# Nanobody design against a PaaI family thioesterase

The target is a PaaI family thioesterase from Actinomycetes.

Target sequence: MFPAPLRERGLVVSAWTPDPALAGPDGTVGRENVWAAMDCPGGWVGFTLTGMRQGSVTAALTTTVLAPVEAGAPHISYAWPLAVEGRKHTVGVALATSSGELCAVAEALWIEPREPSPHPLP

Starting nanobody (the binder, numbered sequentially along its chain): QVQLVESGGGLVQAGGSLRLSCAASGFTSSILVMHWYRQAPGKEREWVAAILIPTDSTHYADSVKGRFTISRDNAKNTVYLQMNSLKPEDTAVYYCNVLSLSGGENPNSYWGQGTQVTVSA

Here is the predicted structure of the unmutated complex.
Amino acid sequence: MFPAPLRERGLVVSAWTPDPALAGPDGTVGRENVWAAMDCPGGWVGFTLTGMRQGSVTAALTTTVLAPVEAGAPHISYAWPLAVEGRKHTVGVALATSSGELCAVAEALWIEPREPSPHPLP
Amino acid sequence: QVQLVESGGGLVQAGGSLRLSCAASGFTSSILVMHWYRQAPGKEREWVAAILIPTDSTHYADSVKGRFTISRDNAKNTVYLQMNSLKPEDTAVYYCNVLSLSGGENPNSYWGQGTQVTVSA
């Protein structure tokens, strides 16, 4: 998955065709693999659009599946900023088919590492 | 044709309330998120609140938490911003922004024309 920031639109866009090997019995991708695919685009929003420092980590990811994700079919993820509050960067992520049918949405909380505190000398 | 129409702005005294509306029409694709932004004269546009449409999850800028509430009416494709305990610092033009899938690989972000909110001391 190769994220591409679209700064003028406030988006990060990533193409994803799930490996056919990820298919369950009905040809769809299991929830944990959908969650994994939706994590990375959120970090790219922080790094490219909201000024999030390197070393930030996902502290929470909440994903809602709205339609089946077909293994082997082309999909697109769209990620955008929701909030920036100190070290916290909240991002939205959507996964859709290449024809625009919405399959899943997620919210991710990314947290910057704390700055080293200056330790005042006695 | 896609349209976003903000309404509900006006003049109010500090401590008062207003409710802004953003009515969205002409969308043929899924709406992902509706944001409220504001811009005071001579300042950069500032994010205020967001609602993630498929889940109704809401988020707020620190400057408005506890005072503003974003909500929506599913039947009308309308998003509201209830603004309570208004301060002169809330004076701005408020803009609705919608991110929507437009089919294929090109989602679009749409902006309303804005509605003026003026809070007098």

All structures and binding changes described here are computer predictions, not laboratory measurements.

Variant 1. Leu99Phe and Pro107Lys both alter the binder's CDR3, where Leu99 rests on target Leu11 and Trp80, and Pro107 on target Leu11 and Tyr78. The predicted effect of the pair on binding is negative, so the starting sequence remains the working design. No reliable binding pose emerges. A bulkier ring or a flexible, charged chain may fit this hydrophobic patch poorly.

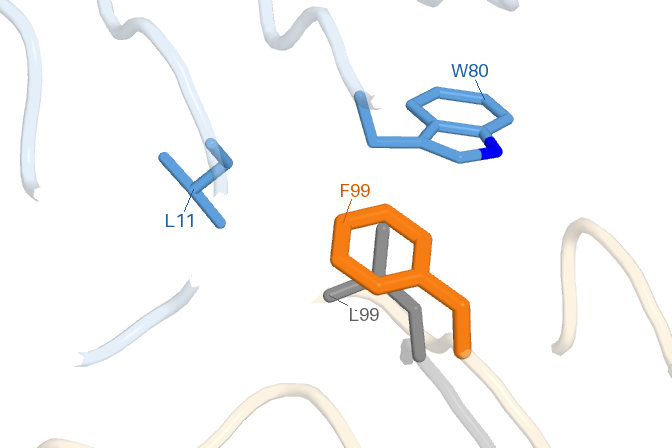
Leu99Phe beside target Leu11 and Trp80, with the old side chain in gray, the new one in orange and target residues in blue. Only one of the repeated predictions is pictured each time, with dashes for its possible hydrogen bonds; the text follows the consensus of the predictions, so the two can differ.

Variant 2. Ser30Gln changes a CDR1 residue that grazes target Leu102, and Ser57Arg a CDR2 residue that hydrogen-bonds to target Glu107. This variant's predicted affinity is higher than the starting sequence's, and it becomes the working design. Gln30 packs against Leu102, while Arg57 forms a salt bridge with Glu107 and reaches target Thr62 and Thr64, hydrogen-bonding to the latter. Longer reach and complementary charge probably help, though the mutations' contributions cannot be separated.

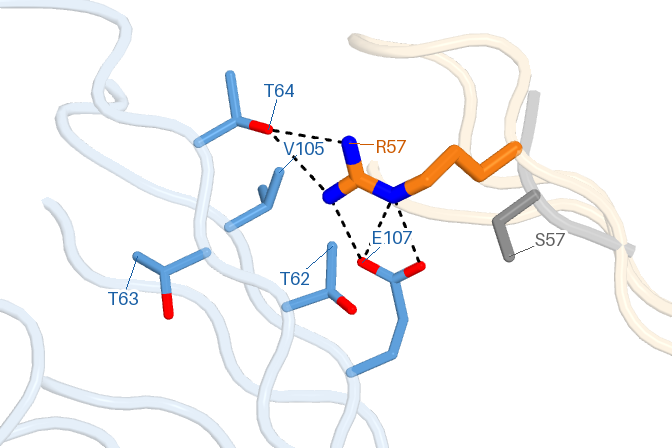
Ser57Arg with target Thr62, Thr64 and Glu107.

Variant 3. Pro54Met replaces a CDR2 proline lying on target Leu102 and Val105, and Ser109Arg a CDR3 serine at the fringe of target Glu8. In the model, this form performs far worse than the working design and is dropped. Met54 keeps the proline's partners and adds target Leu66, while Arg109 only skims the surface near target Arg9. Losing proline's rigidity or bringing two arginines together could outweigh the added packing.

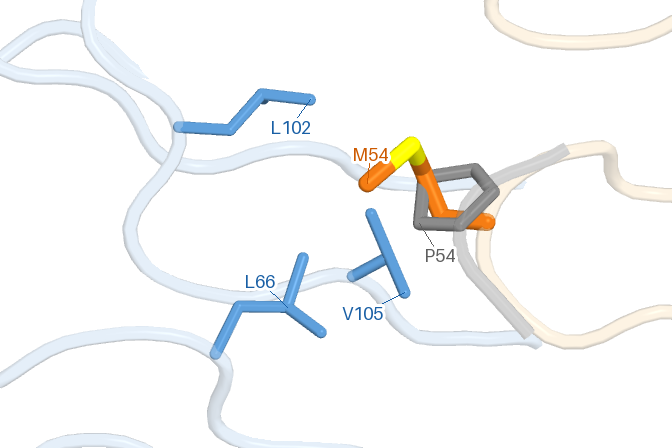
Pro54Met with target Leu66, Leu102 and Val105.

Variant 4. Val33Ser alters a CDR1 residue packed against target Trp80, and Asn106Gly a CDR3 residue with no stable target contact. The call for this pair is that predicted binding is up, and both mutations join the working design. Ser33 hydrogen-bonds to Trp80 while still packing against it, and Gly106 lightly touches target Arg9 and Tyr78. The pose shifts, bringing binder His35 and Ala50 onto target Leu82, with His35 hydrogen-bonding to its backbone. The smaller side chains may let the binder settle closer to this strand.

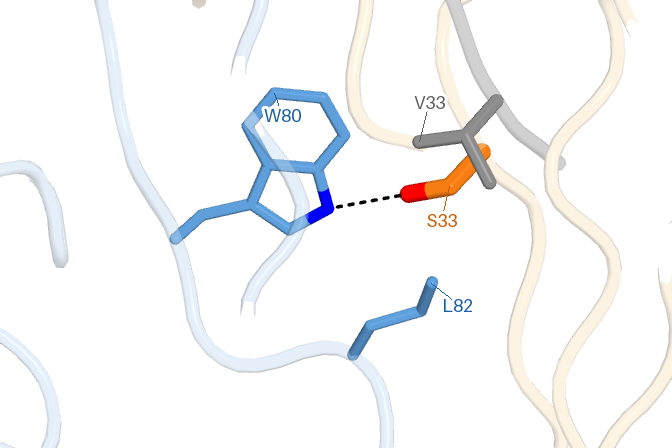
Val33Ser with target Trp80 and Leu82.

Variant 5. Leu52Ile changes a CDR2 leucine spanning target Trp80, Val105 and Glu107, and Leu101His a CDR3 leucine against target Tyr78 and Leu102. Given these mutations, the model expects greatly diminished binding, and neither is kept. His101 retains both partners and hydrogen-bonds to the backbone of target Gly100. Ile52, however, holds only Glu107, and binder Ser33 loses Trp80. Isoleucine branches nearer the backbone than leucine, which may spoil the fit around the tryptophan.

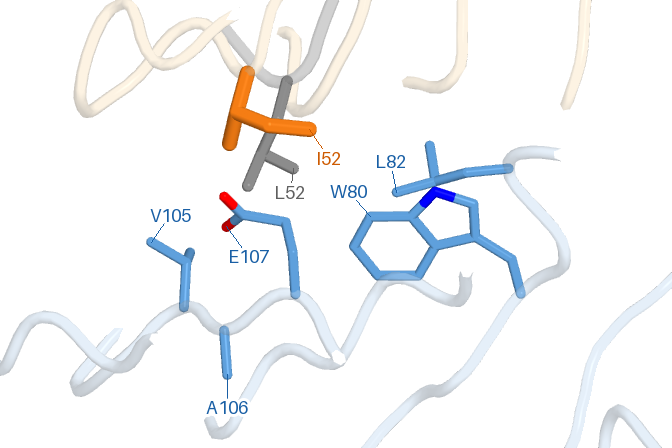
Leu52Ile with target Trp80, Val105 and Glu107.

Variant 6. Leu52Gly removes that same CDR2 side chain, and Gly103Asp adds a charge where CDR3 brushes target Ser99 and Gly100. The computed effect on binding is negative, leaving the working design unchanged. Gly52 makes only glancing contacts and Asp103 no steady ones. Binder Leu32 also loses target Ala94 and Leu102, and Ser33 its hydrogen bond, suggesting that a gap at position 52 loosens the neighboring packing.

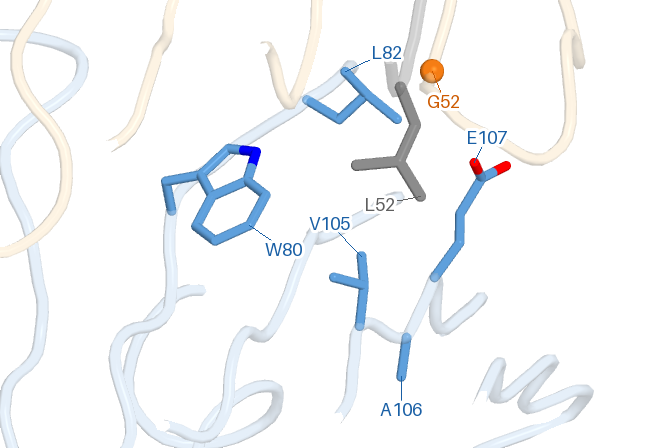
Leu52Gly with target Trp80, Leu82, Val105 and Glu107.

Variant 7. Leu32Arg replaces the CDR1 leucine nestled among target Trp80, Ala94 and Leu102, while Gly104Pro stiffens CDR3 where it grazes target Ser98 and Ser99. Predicted affinity is lower than the working design's, and the pair is set aside. Arg32 keeps Trp80 and Leu102 but loses Ala94, and Pro104 has no lasting contact. A charge probably suits this nonpolar site poorly, and proline may restrict the loop.

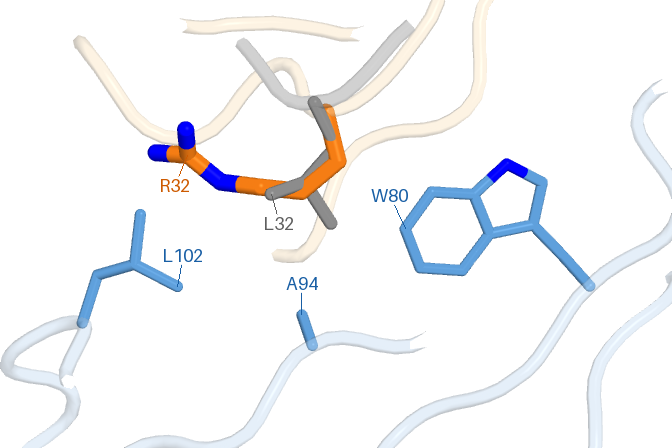
Leu32Arg with target Trp80, Ala94 and Leu102.

Variant 8. Thr55Val and Arg57Lys both lie in CDR2, where Thr55 packs against target Thr64 and Arg57 pairs with target Glu107. This form is modelled on a par with the working design and is not adopted. Val55 keeps Thr64 and adds target Val105, and Lys57 preserves the salt bridge. Either positive side chain appears able to serve the glutamate.

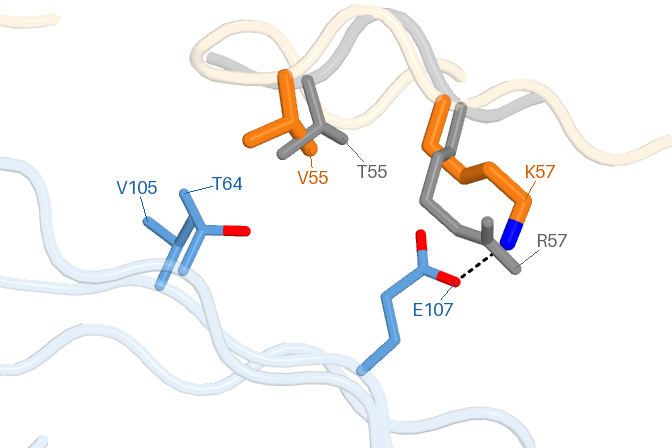
Thr55Val and Arg57Lys with target Thr64, Val105 and Glu107.

Variant 9. Gly106Phe puts an aromatic ring on a CDR3 residue that only skims target Arg9 and Tyr78. Here the prediction is that binding is flat, so glycine stays. Phe106 packs against target Val13 instead. There seems to be room for a large side chain, but this contact brings no clear benefit.

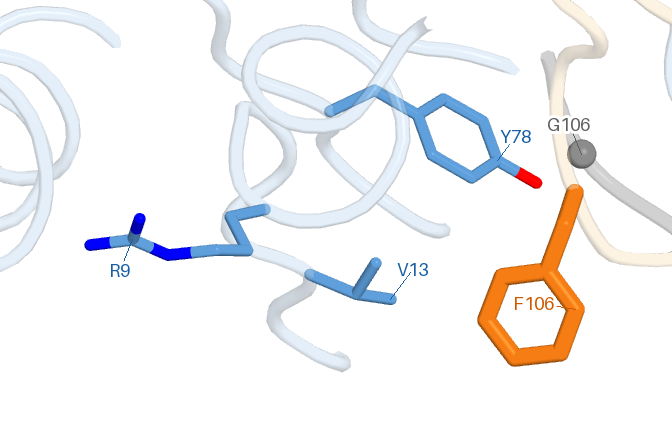
Gly106Phe with target Arg9, Val13 and Tyr78.

Variant 10. Leu32Lys and Leu52Arg put positive charges in place of the CDR1 and CDR2 leucines that both touch target Trp80. Given the pair, the model expects sharply diminished binding, and the working design stands. The binder has no dependable pose. Although target Glu107 is near position 52, burying two charges on a largely hydrophobic surface is probably too costly.

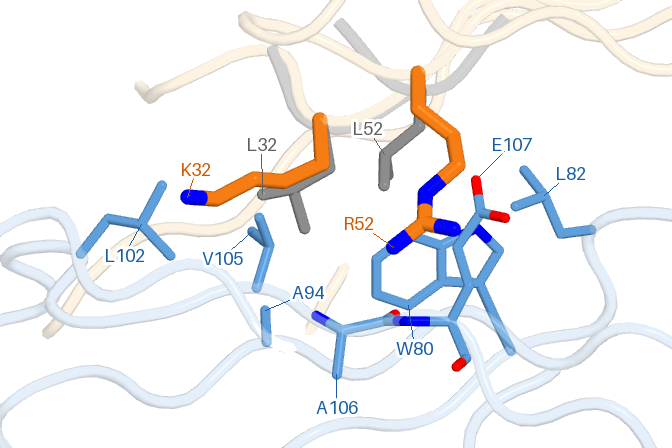
Leu52Arg and Leu32Lys overlaid on the working design's pose, with target Trp80, Ala94, Leu102 and Glu107.

Variant 11. Leu32Val shortens the CDR1 contact with target Trp80, Ala94 and Leu102, and Leu101Gly removes the CDR3 side chain against target Tyr78 and Leu102. The predicted effect on binding is negative, and both leucines are retained. Val32 touches Tyr78 and Trp80 but misses Ala94 and Leu102, while Gly101 scarcely reaches Tyr78. The likely cost is lost hydrophobic packing, especially on Leu102.

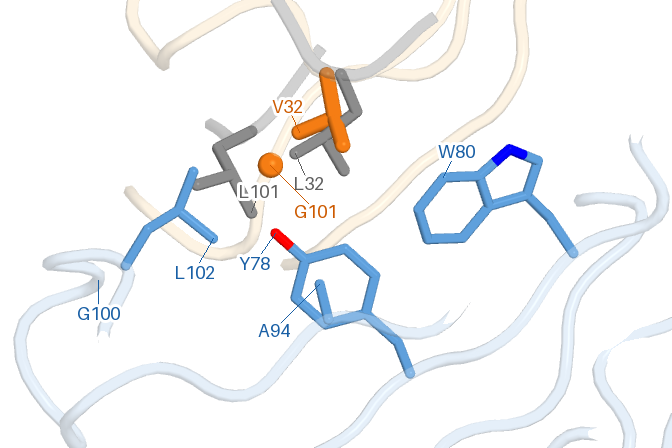
Leu32Val and Leu101Gly with target Tyr78, Trp80, Ala94 and Leu102.

Variant 12. Leu101Tyr alone enlarges the CDR3 residue against target Tyr78 and Leu102. The variant's affinity seems lower in the model than the working design's, so it is discarded. Tyr101 keeps both partners, adds target Ala96 and Gly100, and hydrogen-bonds to the Gly100 backbone. Yet binder Leu32 loses Leu102, and binder Ala50 and His59 lose target Leu82. The ring may gain local contacts by displacing the rest of the interface.

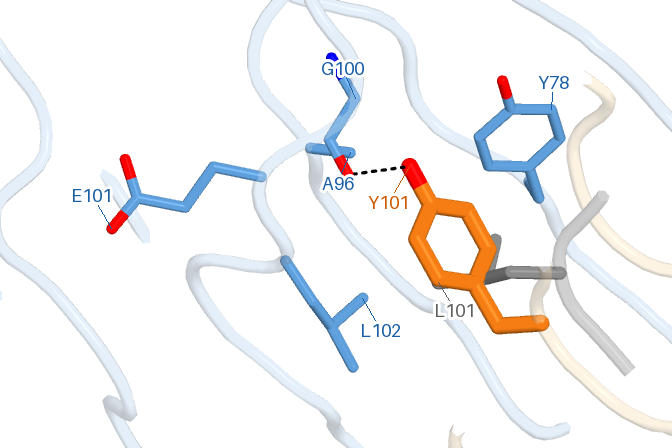
Leu101Tyr with target Tyr78, Ala96, Gly100 and Leu102.

Variant 13. Leu32Ile reshapes the CDR1 residue among target Trp80, Ala94 and Leu102, and Ala50Phe enlarges a CDR2 residue resting on target Leu82. This form is predicted to perform far worse than the working design and is not carried forward. Ile32 loses Ala94, Phe50 extends to target Thr90, and the pose shifts, taking binder Ser33 and Leu52 off Trp80. The added bulk may prop the surfaces apart, though the isoleucine could also contribute.

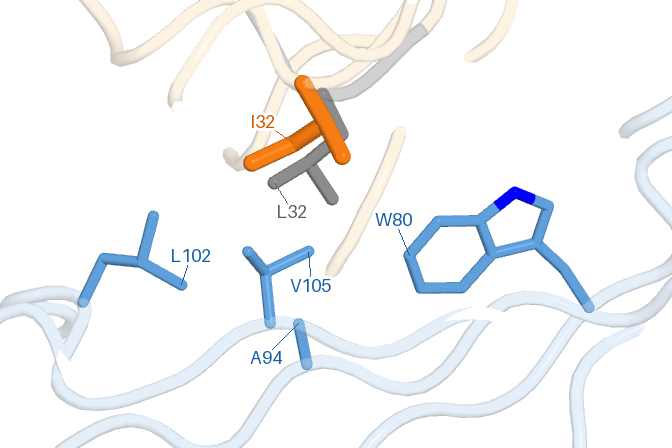
Leu32Ile with target Trp80, Ala94 and Leu102.

Variant 14. Ser33Tyr replaces the CDR1 serine bonded to target Trp80. Pro107Phe replaces the CDR3 proline that packs on target Leu11 and Tyr78 and whose backbone hydrogen-bonds to target Arg9. The computed call is that binding is steeply down, and neither mutation is kept. No credible pose is found, plausibly because these close-fitting sites lack room for aromatic rings.

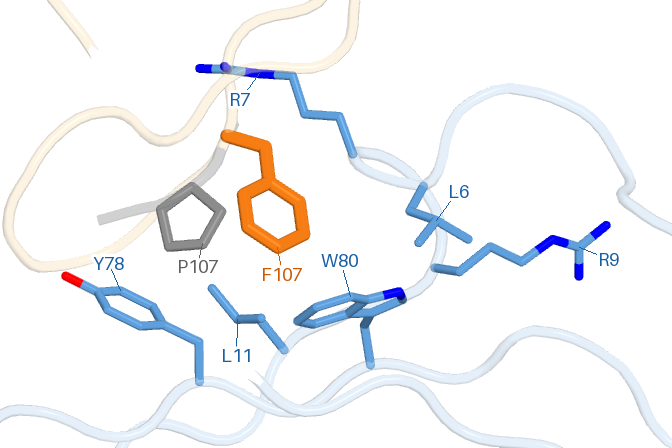
Pro107Phe with target Arg9, Leu11, Tyr78 and Trp80.

Variant 15. Ser33Leu changes the same CDR1 partner of target Trp80, and Asn108Arg a CDR3 residue just touching target Arg9. Given these mutations, the model expects much diminished binding, so the working design is unchanged. Again the binder finds no reliable pose. Leucine cannot make serine's hydrogen bond and may crowd Trp80, while Arg108 could repel Arg9.

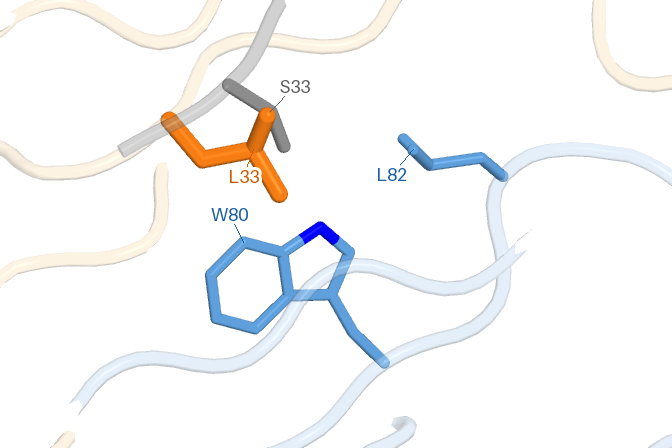
Ser33Leu with target Trp80 and Leu82.

Variant 16. Gly106Val adds a small branched side chain where CDR3 skims target Arg9 and Tyr78. Its predicted effect on binding is positive, and this becomes the working design. Val106 packs against Arg9, a helix residue, and hydrogen-bonds to it through the binder's backbone. Valine may steady the loop in a shape that engages Arg9, whereas the larger phenylalanine lies against target Val13.

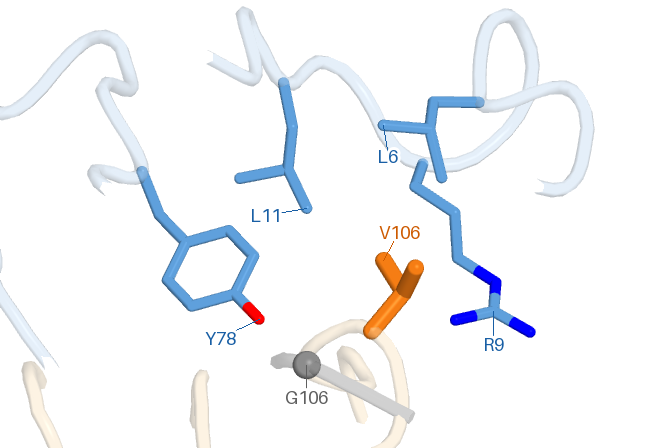
Gly106Val with target Arg9, Leu11 and Tyr78.

Variant 17. Leu52Val and Pro54Met alter CDR2, where Leu52 touches target Trp80, Val105 and Glu107, and Pro54 touches target Leu102 and Val105. Predicted affinity is far lower than the working design's, and the pair is dropped. No trustworthy pose results. Valine may be too short to span the site, and methionine may loosen the loop.

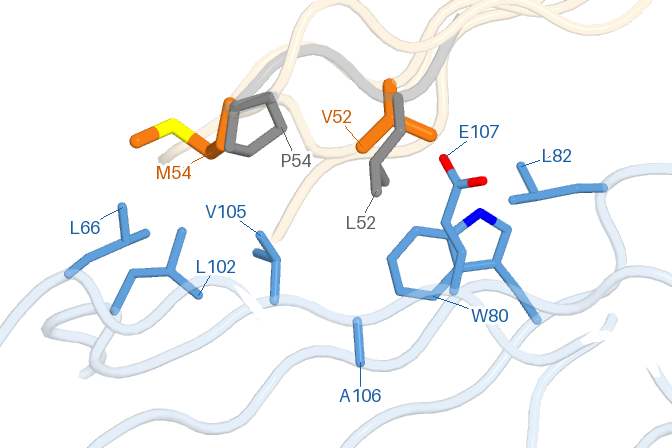
Leu52Val and Pro54Met with target Trp80, Leu102, Val105 and Glu107.

The best design overall is variant 16, which differs from the start by Ser30Gln, Val33Ser, Ser57Arg and Asn106Val. It is predicted to bind far better than the starting nanobody, with a confidently modelled interface.

Final sequence: QVQLVESGGGLVQAGGSLRLSCAASGFTSQILSMHWYRQAPGKEREWVAAILIPTDRTHYADSVKGRFTISRDNAKNTVYLQMNSLKPEDTAVYYCNVLSLSGGEVPNSYWGQGTQVTVSA

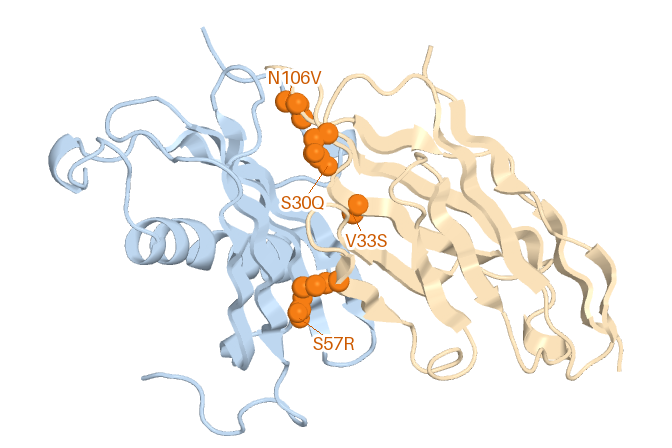
The final complex, with the target in pale blue, the binder in pale orange and side chains that differ from the start as orange spheres.

On this target, the predictions favor close hydrophobic packing over the strand residues Tyr78, Trp80, Leu82, Ala94 and Val105 and the loop residues Leu11 and Leu102. Binder leucines at 32, 52, 99 and 101 and prolines at 54 and 107 supply much of it. Every variant replacing one of them fares worse, although only Leu101Tyr is tested alone. Small binder residues appear to suit the closest approaches, with Ser33 bonded to target Trp80 and Ala50 beside His35 on target Leu82.

Around this core, the predictions favor arginine or lysine at binder position 57 to pair with target Glu107, and valine at 106 to engage target Arg9, the only gain traced to a single mutation. They argue against charges or shortened side chains in the hydrophobic core, bulk at binder positions 33 and 50, and probably positive charge near target Arg9. Extra contacts at one residue are a poor guide when the surrounding packing is lost.